The target is a DUF3906 family protein from Paenibacillaceae. Its binding site combines an exposed β-strand edge, the face of a neighbouring helix and a loop leading into the strand.

Target sequence: MFLYKIELQLPEGKQAHLIVLAATDEKAFSYVESHVQRHYLHMPELQSIAIVEKKRTDPGSGYLIEG

Starting minibinder, 88 residues: SNELNIRYLITEDDEDPREAVFLDDFLLRQIKKRKRVKIIVTSKYVKKESEKKSVIDFLIEQIKKNGIKQKIEIIFDFDGEIFIVNIN

This is the structural model for those sequences.
């Protein structure tokens, strides 16, 4: 099981980050659609989909997000 | 938009580097909606030439098996060693 950080490029120069648990990269990508649709109430045109971080899940695993 | 960028990351935690570059149904749907797709595969941890070849061949095979007709540029960056593949 991995903890993924996925960077999305959206229209108008917007960027989003998705943090998701998945067993594989394939599964991590498969979860993008539902999270994005749920957040934006529609599927925006994704211009870039990038796994930028992944690591095994252990107690205390996480990502620092500035913002 | 006619273009899409996808990035895969192979890390030291990947037991089989090929598993990091699977094309899932979501990515396949996204690819098929565009005229051109750039795929970037990066790793600092794939060092054996046989493993590099295996990763490259596996991703190309997946693209061909799925009948993808879009223009695909794949850039493999193995710790600064660059391989570029163009399909269609």
């Amino acid at each position: 099981m991995f903890l993924y950080k996925i960077e999305l490029q959206l229209p108008e120069g917007k960027q989003a980050h998705l943090i998701v648990l998945a067993a594989t990269d394939e599964k991590a990508f498969s979860y993008v659609e539902s999270h994005v649709q749920r957040h934006y109430l529609h599927m925006p045109e994704l211009q870039s989909i990038a796994i930028v971080e992944k690591k095994r899940t252990d107690p205390g695993s996480g990502y620092l997000i500035e913002g | 938009s006619n273009e899409l960028n996808i990035r895969y990351l192979i890390t030291e935690d990947d037991e089989d580097p090929r598993e990091a570059v699977f094309l899932d149904d979501f990515l396949l749907r996204q690819i098929k909606k565009r005229k051109r797709v750039k795929i970037i595969v990066t790793s600092k941890y794939v060092k054996k030439e046989s493993e590099k070849k295996s990763v490259i061949d596996f991703l190309i095979e997946q693209i061909k098996k799925n009948g993808i007709k879009q223009k695909i540029e794949i850039i493999f960056d193995f710790d600064g060693e660059i391989f570029i593949v163009n399909i269609n």

All structures and binding effects described here are computed, not measured.

The binder's first strand pairs with the target's edge strand, through backbone hydrogen bonds from binder Asn5 and Arg7 to target Gln47, Ile49 and Ile51. The binder's first helix and the loop before it cover the target helix around Glu26, Phe29 and Glu33. Each round is compared with the template, meaning the best design so far, and substitutions carry forward only when their variant becomes the template.

## Round 1: positions 9 and 13

The variant with p.Leu9Ile and p.Asp13Gln scores below the starting design. In the template, binder Leu9 lies against target Ile51, Val52 and Glu53, while binder Asp13 forms a salt bridge with target Arg56. Isoleucine moves the side-chain branch toward the backbone, and glutamine removes the charge. Either could be costly, but the variant cannot be placed reliably on the target, so its contacts are unknown.

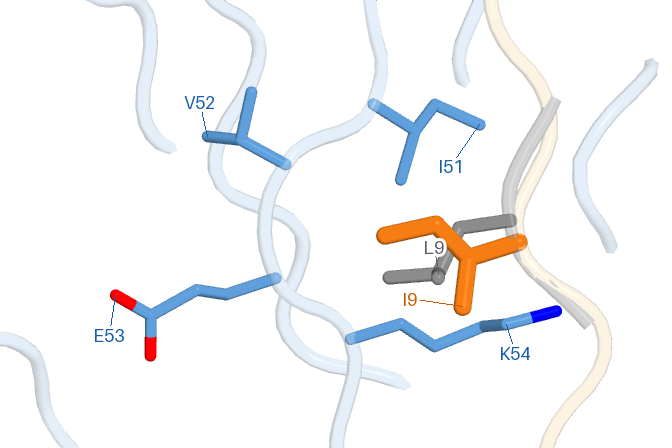
Binder p.Leu9Ile, with the old side chain gray, the new one orange, and target Ile51, Val52, Glu53 and Lys54 blue. Only one of the repeated predictions is pictured each time, with dashes for its possible hydrogen bonds; the discussion ignores those that don't recur across predictions.

## Round 2: positions 6 and 14

With p.Ile6Lys and p.Asp14Thr, predicted binding is far weaker. Ile6, in the binder's first strand, only grazes target Ile49. Binder loop residue Asp14 pairs with target Lys54, although it also lies near the like-charged target Asp25. No dependable complex emerges. Losing the salt bridge may outweigh any relief from repulsion, or lysine may be unwelcome at a hydrophobic strand position.

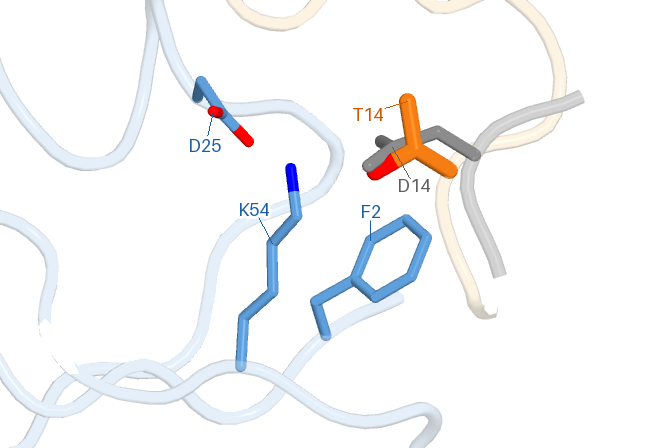
Binder p.Asp14Thr, laid onto the template's pose, near target Phe2, Asp25 and Lys54.

## Round 3: positions 9 and 27

Combining p.Leu9Val with p.Leu27Tyr gives a design that greatly underperforms in silico. Binder Leu9 normally covers part of the target strand, and Leu27, in the binder's first helix, meets target Phe29. Valine has less reach, while tyrosine adds bulk and a hydroxyl. Poorer hydrophobic fit is plausible, though the variant's placement is too uncertain to show it.

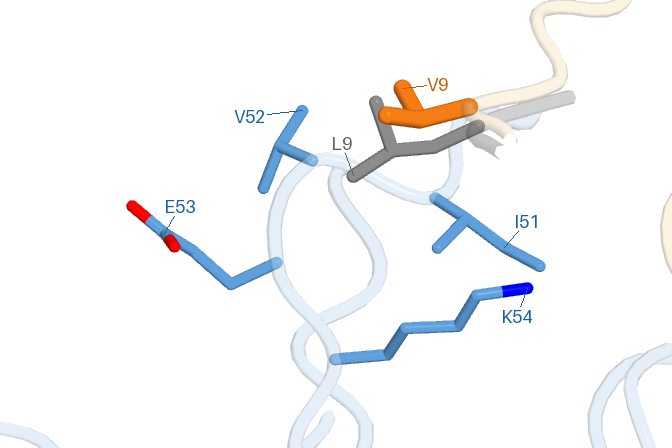
Binder p.Leu9Val, superimposed on the template's pose, beside target Ile51 through Lys54.

## Round 4: positions 14 and 26

The pair p.Asp14Trp and p.Phe26Lys scores far below the template. Phe26 projects from the binder's first helix into a largely hydrophobic patch formed by target Val32, Glu33, Met43 and Ile49. Lysine replaces that broad ring with a flexible, charged chain, while tryptophan cannot keep Asp14's salt bridge to target Lys54. Both losses may matter, but there is no trustworthy bound model to inspect.

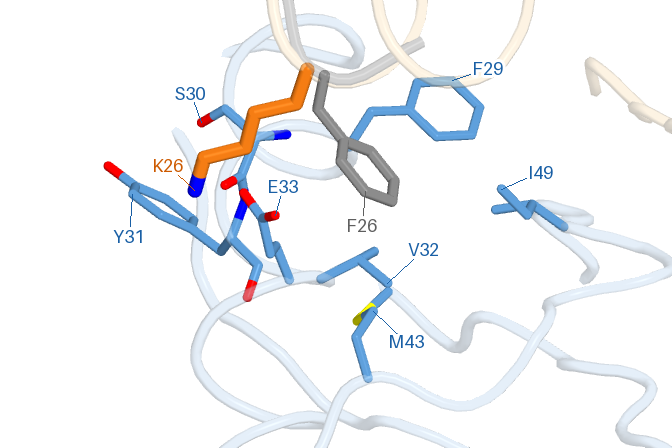
Binder p.Phe26Lys, laid onto the template's pose, among target residues including Val32, Glu33, Met43 and Ile49.

## Round 5: positions 7 and 27

Predicted binding is essentially unchanged by p.Arg7Glu with p.Leu27Ala, and the template stays. Binder Glu7 keeps arginine's backbone hydrogen bonds to target Ile49 and Ile51 and its contact with Ala50. Strand pairing uses main-chain atoms, which probably explains why charge reversal is tolerated. Binder Ala27 loses leucine's contact with target Phe29, and binder Leu9 loses target Ile51. However, binder Ile6 now reaches Phe29, perhaps compensating.

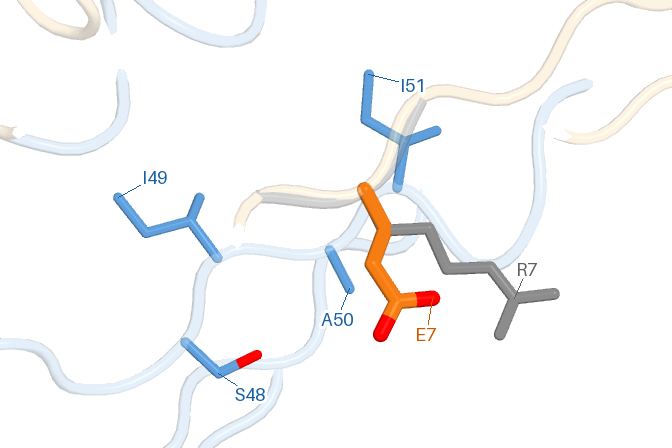
Binder p.Arg7Glu opposite target Ser48, Ile49, Ala50 and Ile51.

## Round 6: positions 4 and 15

After p.Leu4Asn and p.Glu15Gln, the design underperforms in silico by a wide margin. Binder Leu4 only brushes target Leu46 through Ile49, and binder loop residue Glu15 has no lasting target contact. These sparse contacts do not explain the loss, and the variant's binding mode is unresolved. One possibility is that asparagine, polar and a poor strand former, unsettles the pairing strand.

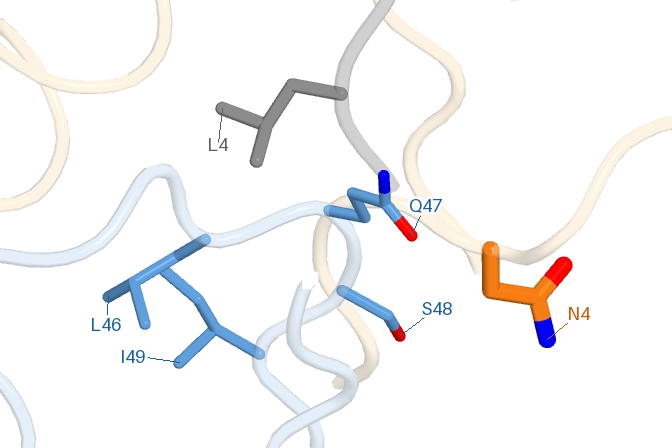
Binder p.Leu4Asn, overlaid on the template's pose, alongside target Leu46 through Ile49.

## Round 7: positions 6 and 22

Introducing p.Ile6Glu and p.Phe22Arg weakens predicted binding. In the template, binder Ile6 has marginal contact with target Ile49, and binder loop residue Phe22 rests against target Glu26. Arginine might seem a natural partner for glutamate, but no reliable complex supports that pairing. Both substitutions put a charge in place of a hydrophobic group, which may disturb packing within the binder as well as at the interface.

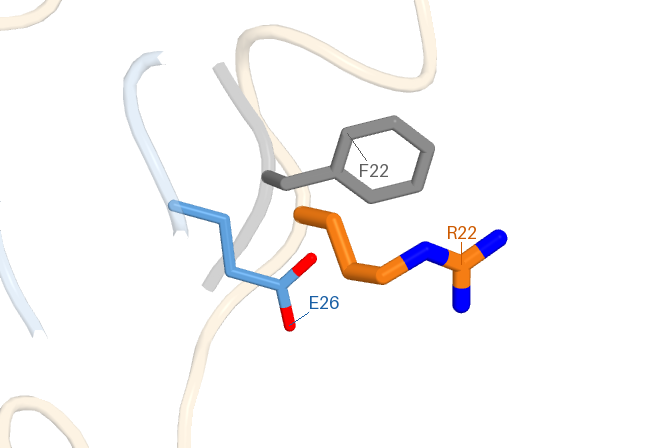
Binder p.Phe22Arg near target Glu26.

## Round 8: positions 5 and 30

A design carrying p.Asn5Ser and p.Gln30Phe scores below the template. Binder Asn5 pairs through its backbone with target Gln47 and Ile49 and lies against Ser48. Binder helix residue Gln30 skims target Met43, Leu46 and Ile49. Serine could in principle keep the backbone bonds but offers less surface, while phenylalanine might crowd its neighbours. With the new arrangement uncertain, neither explanation can be checked.

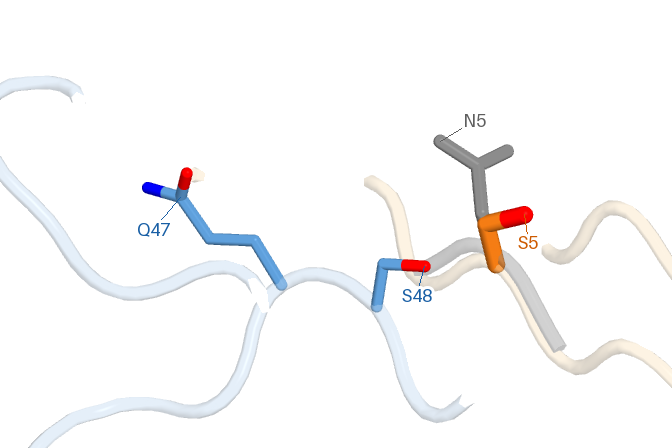
Binder p.Asn5Ser beside target Gln47 and Ser48.

## Round 9: positions 6 and 24

Together, p.Ile6Lys and p.Asp24Asn underperform in silico. Asp24, just before the binder's first helix, contacts target Glu26 and Phe29 and hydrogen-bonds to the backbone of Ser30. Asparagine preserves its size but changes its charge and hydrogen bonding, and the model finds no convincing placement. All three variants so far with a charge at binder position 6 lose ground, suggesting a role for isoleucine, although each carries another substitution.

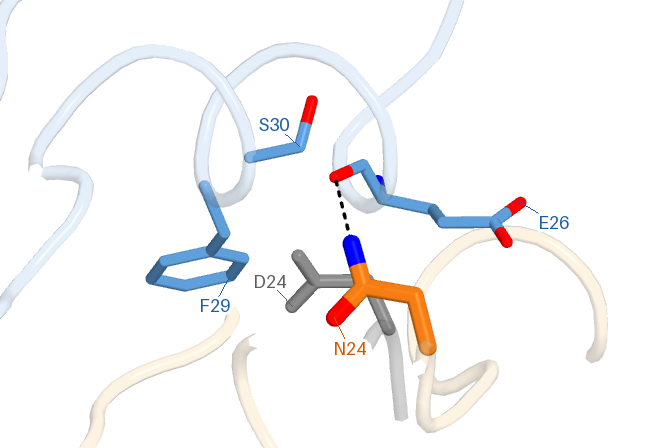
Binder p.Asp24Asn with target Glu26, Phe29 and Ser30.

## Round 10: positions 24 and 26

Predicted binding is weaker with p.Asp24Glu and p.Phe26Ile. Both original binder residues sit against the target helix, Asp24 at Glu26 and Phe29, and Phe26 at Val32 and Glu33. Glutamate keeps the charge but adds length, and isoleucine stays hydrophobic but lacks the flat ring. Shape may therefore matter beyond chemical class, though the new contacts cannot be assigned.

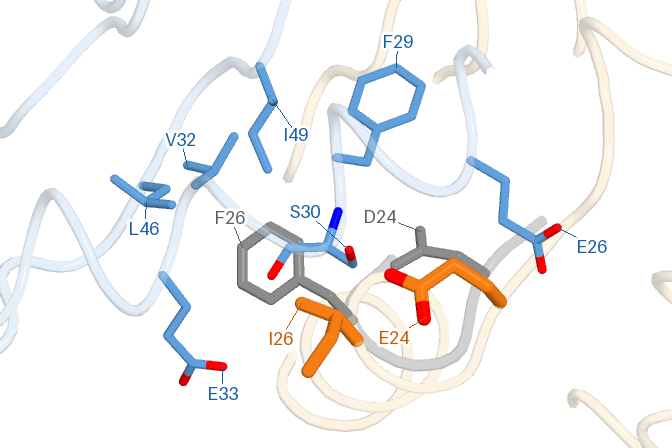
Binder p.Phe26Ile and p.Asp24Glu among target residues including Glu26, Phe29, Val32, Glu33 and Ile49.

## Round 11: positions 4 and 34

The combination of p.Leu4Ser and p.Arg34Tyr scores below the template. Binder loop residue Arg34 hydrogen-bonds to the backbone of target Leu46, near where binder Leu4 lightly meets the target strand. Tyrosine may be unable to reproduce that bond, and serine removes hydrophobic surface. The variant has no well-defined bound position, leaving both possibilities open.

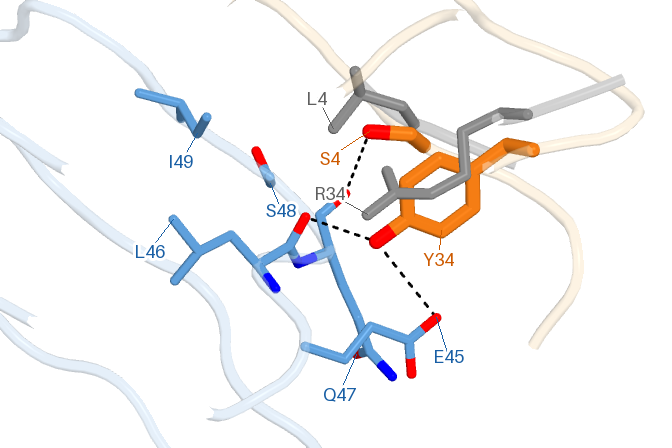
Binder p.Arg34Tyr and p.Leu4Ser near target Glu45 through Ile49.

## Round 12: positions 5 and 22

With p.Asn5Glu and p.Phe22Ile, the design far outperforms the template in silico and replaces it. Binder Glu5 retains the backbone bonds to target Gln47 and Ile49 and the contact with Ser48. Binder Ile22 rests against target Glu26, as phenylalanine does in the starting design. These unchanged partners do not explain the gain. Glutamate may suit a strand better than asparagine, or isoleucine may fit the loop better, but neither can be credited alone.

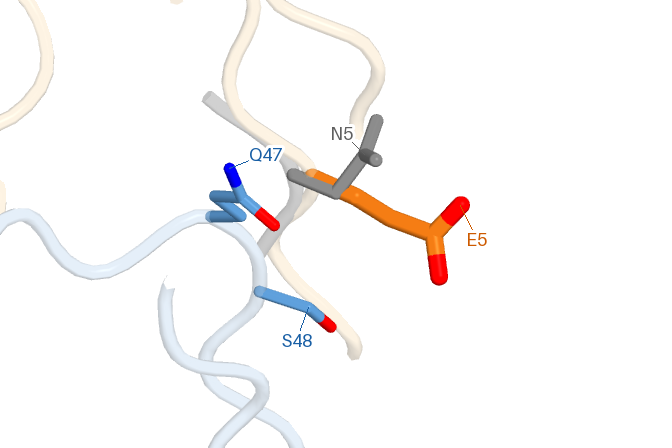
Binder p.Asn5Glu beside target Gln47 and Ser48.

## Round 13: positions 9 and 27

Adding p.Leu9Glu and p.Leu27Phe to the new template makes predicted binding far weaker. Here binder Leu9 contacts target Ile51 and Glu53, and binder Leu27 meets target Phe29. The variant's geometry is uncertain, but glutamate would bring a negative charge close to a hydrophobic residue and another acid. At position 27, both aromatic replacements occur in losing variants while alanine occurs in a neutral one, so excess bulk may also contribute.

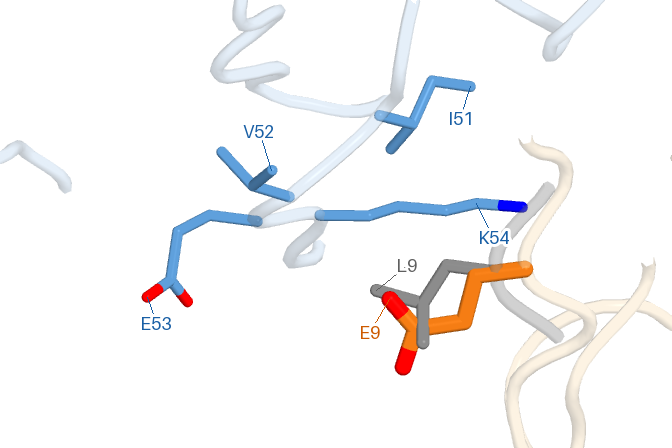
Binder p.Leu9Glu opposite target Ile51 through Lys54.

## Round 14: positions 22 and 50

The modelled interface deteriorates with p.Ile22Leu and p.Ser50Glu. Binder Ile22 sits against target Glu26, whereas Leu22 hardly reaches it. Position 50, in the binder's second helix, has no persistent target contact as either serine or glutamate. Since leucine and isoleucine are isomers, the looser contact suggests that branching matters, although an indirect effect of binder Glu50 remains possible.

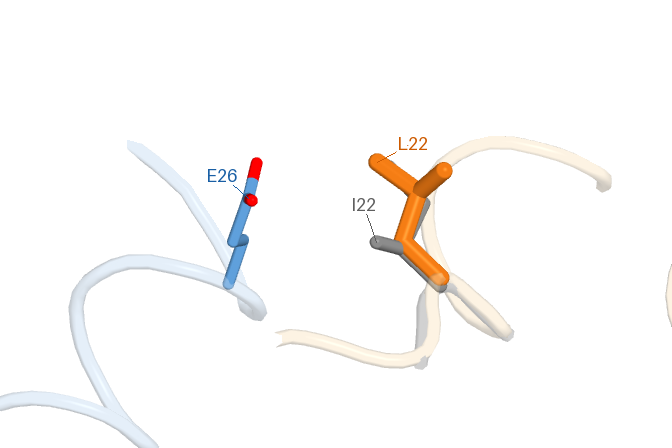
Binder p.Ile22Leu near target Glu26.

## Round 15: positions 8 and 32

The variant with p.Tyr8Phe and p.Lys32Arg scores far above the template and takes its place. Binder strand residue 8 keeps its contact with target Phe29 while shedding a hydroxyl, which may suit this hydrophobic surface. Binder Leu27 also gains a contact with target Ile49. Neither lysine nor arginine at binder position 32 steadily engages the target, but an effect through the first helix cannot be excluded.

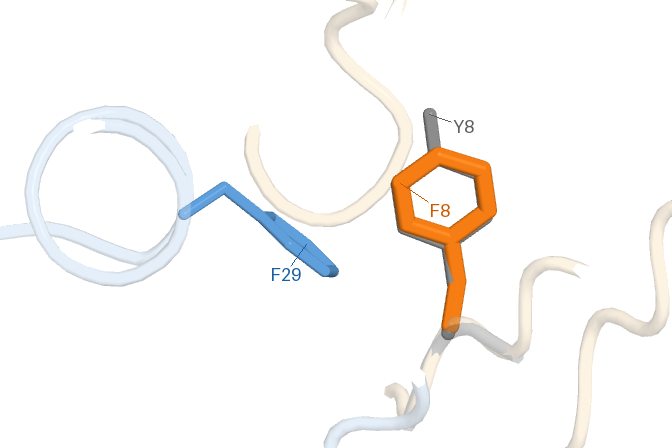
Binder p.Tyr8Phe beside target Phe29.

## Round 16: positions 3 and 13

The pair p.Glu3Leu and p.Asp13Glu underperforms the updated template in silico. Binder strand residue 3 only grazes target Gln47 in either form. Binder Glu13 preserves aspartate's contacts with target Phe2 and Arg56, including the salt bridge. Binder Leu9 and Arg34 even gain packing against target Val52 and Glu45, respectively. The contacts do not account for the decline, though the longer glutamate may be harder to hold in place.

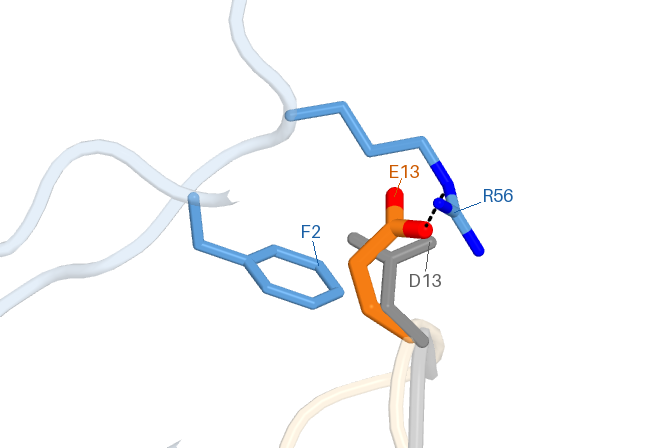
Binder p.Asp13Glu with target Phe2 and Arg56.

## Round 17: positions 4 and 22

With p.Leu4Gln and p.Ile22Val, the modelled interface deteriorates sharply. In this template, binder Leu4 nestles against target Gln47 and Ile49. Glutamine trades that packing for a hydrogen bond to the backbone of target Leu46, while binder Arg34 loses its own bond there. Binder Val22 still contacts target Glu26.

Elsewhere, binder Phe26 exchanges target Met43 for Phe29, and binder Leu27 loses target Ile49. A new hydrogen bond from binder Glu5 to target Ser48 and packing between Arg34 and target Glu45 apparently do not compensate. Reduced cover of Ile49 is a plausible cause, but the smaller valine may share responsibility.

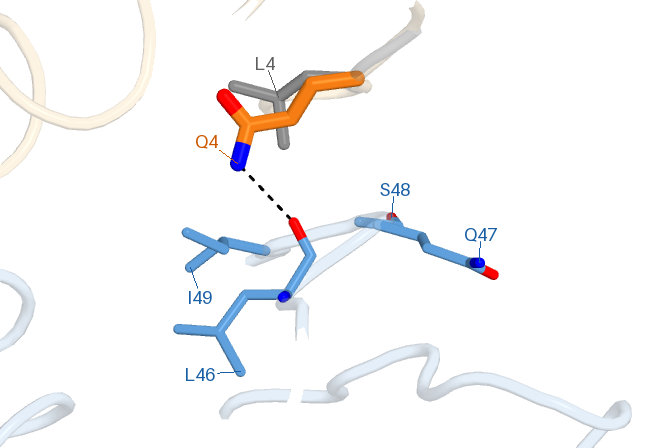
Binder p.Leu4Gln alongside target Leu46 through Ile49.

## The resulting design

The best design is the template from round 15, which scores far above the start and carries p.Asn5Glu, p.Tyr8Phe, p.Phe22Ile and p.Lys32Arg. Its interface is predicted with confidence.

Final sequence: SNELEIRFLITEDDEDPREAVILDDFLLRQIRKRKRVKIIVTSKYVKKESEKKSVIDFLIEQIKKNGIKQKIEIIFDFDGEIFIVNIN

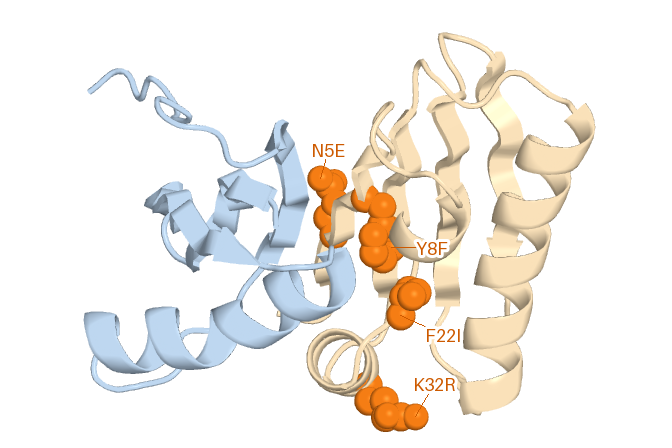
The whole final complex, with the target pale blue, the binder pale orange and the side chains that differ from the start as orange spheres.

## What this target wants from a binder

Because substitutions come in pairs, preferences at single positions are inferences. The predictions favor a binder strand that pairs with target Gln47, Ile49 and Ile51 through the backbone of binder positions 5 and 7, where glutamate is compatible with either position.

Beside that strand, they favor closely fitted hydrophobic side chains. Binder Leu4, Phe26 and Leu27 surround target Ile49, binder Phe8 and Leu27 meet target Phe29, and binder Leu9 covers target Ile51. Isoleucine appears to be the best residue tried at binder position 22, against target Glu26, which the short binder Asp24 also contacts.

Around the rim, the favored model matches charges, pairing binder Asp13, Asp14, Arg29 and Arg34 with target Arg56, Lys54, Glu33 and Glu45, respectively.

The predictions argue against polar residues at binder position 4, charges at 6, aromatic rings at 27, and replacing Leu9 or Phe26. They also favor keeping aspartate at 13, 14 and 24, since even the modest step to glutamate at 13 or 24 accompanies weaker predicted binding.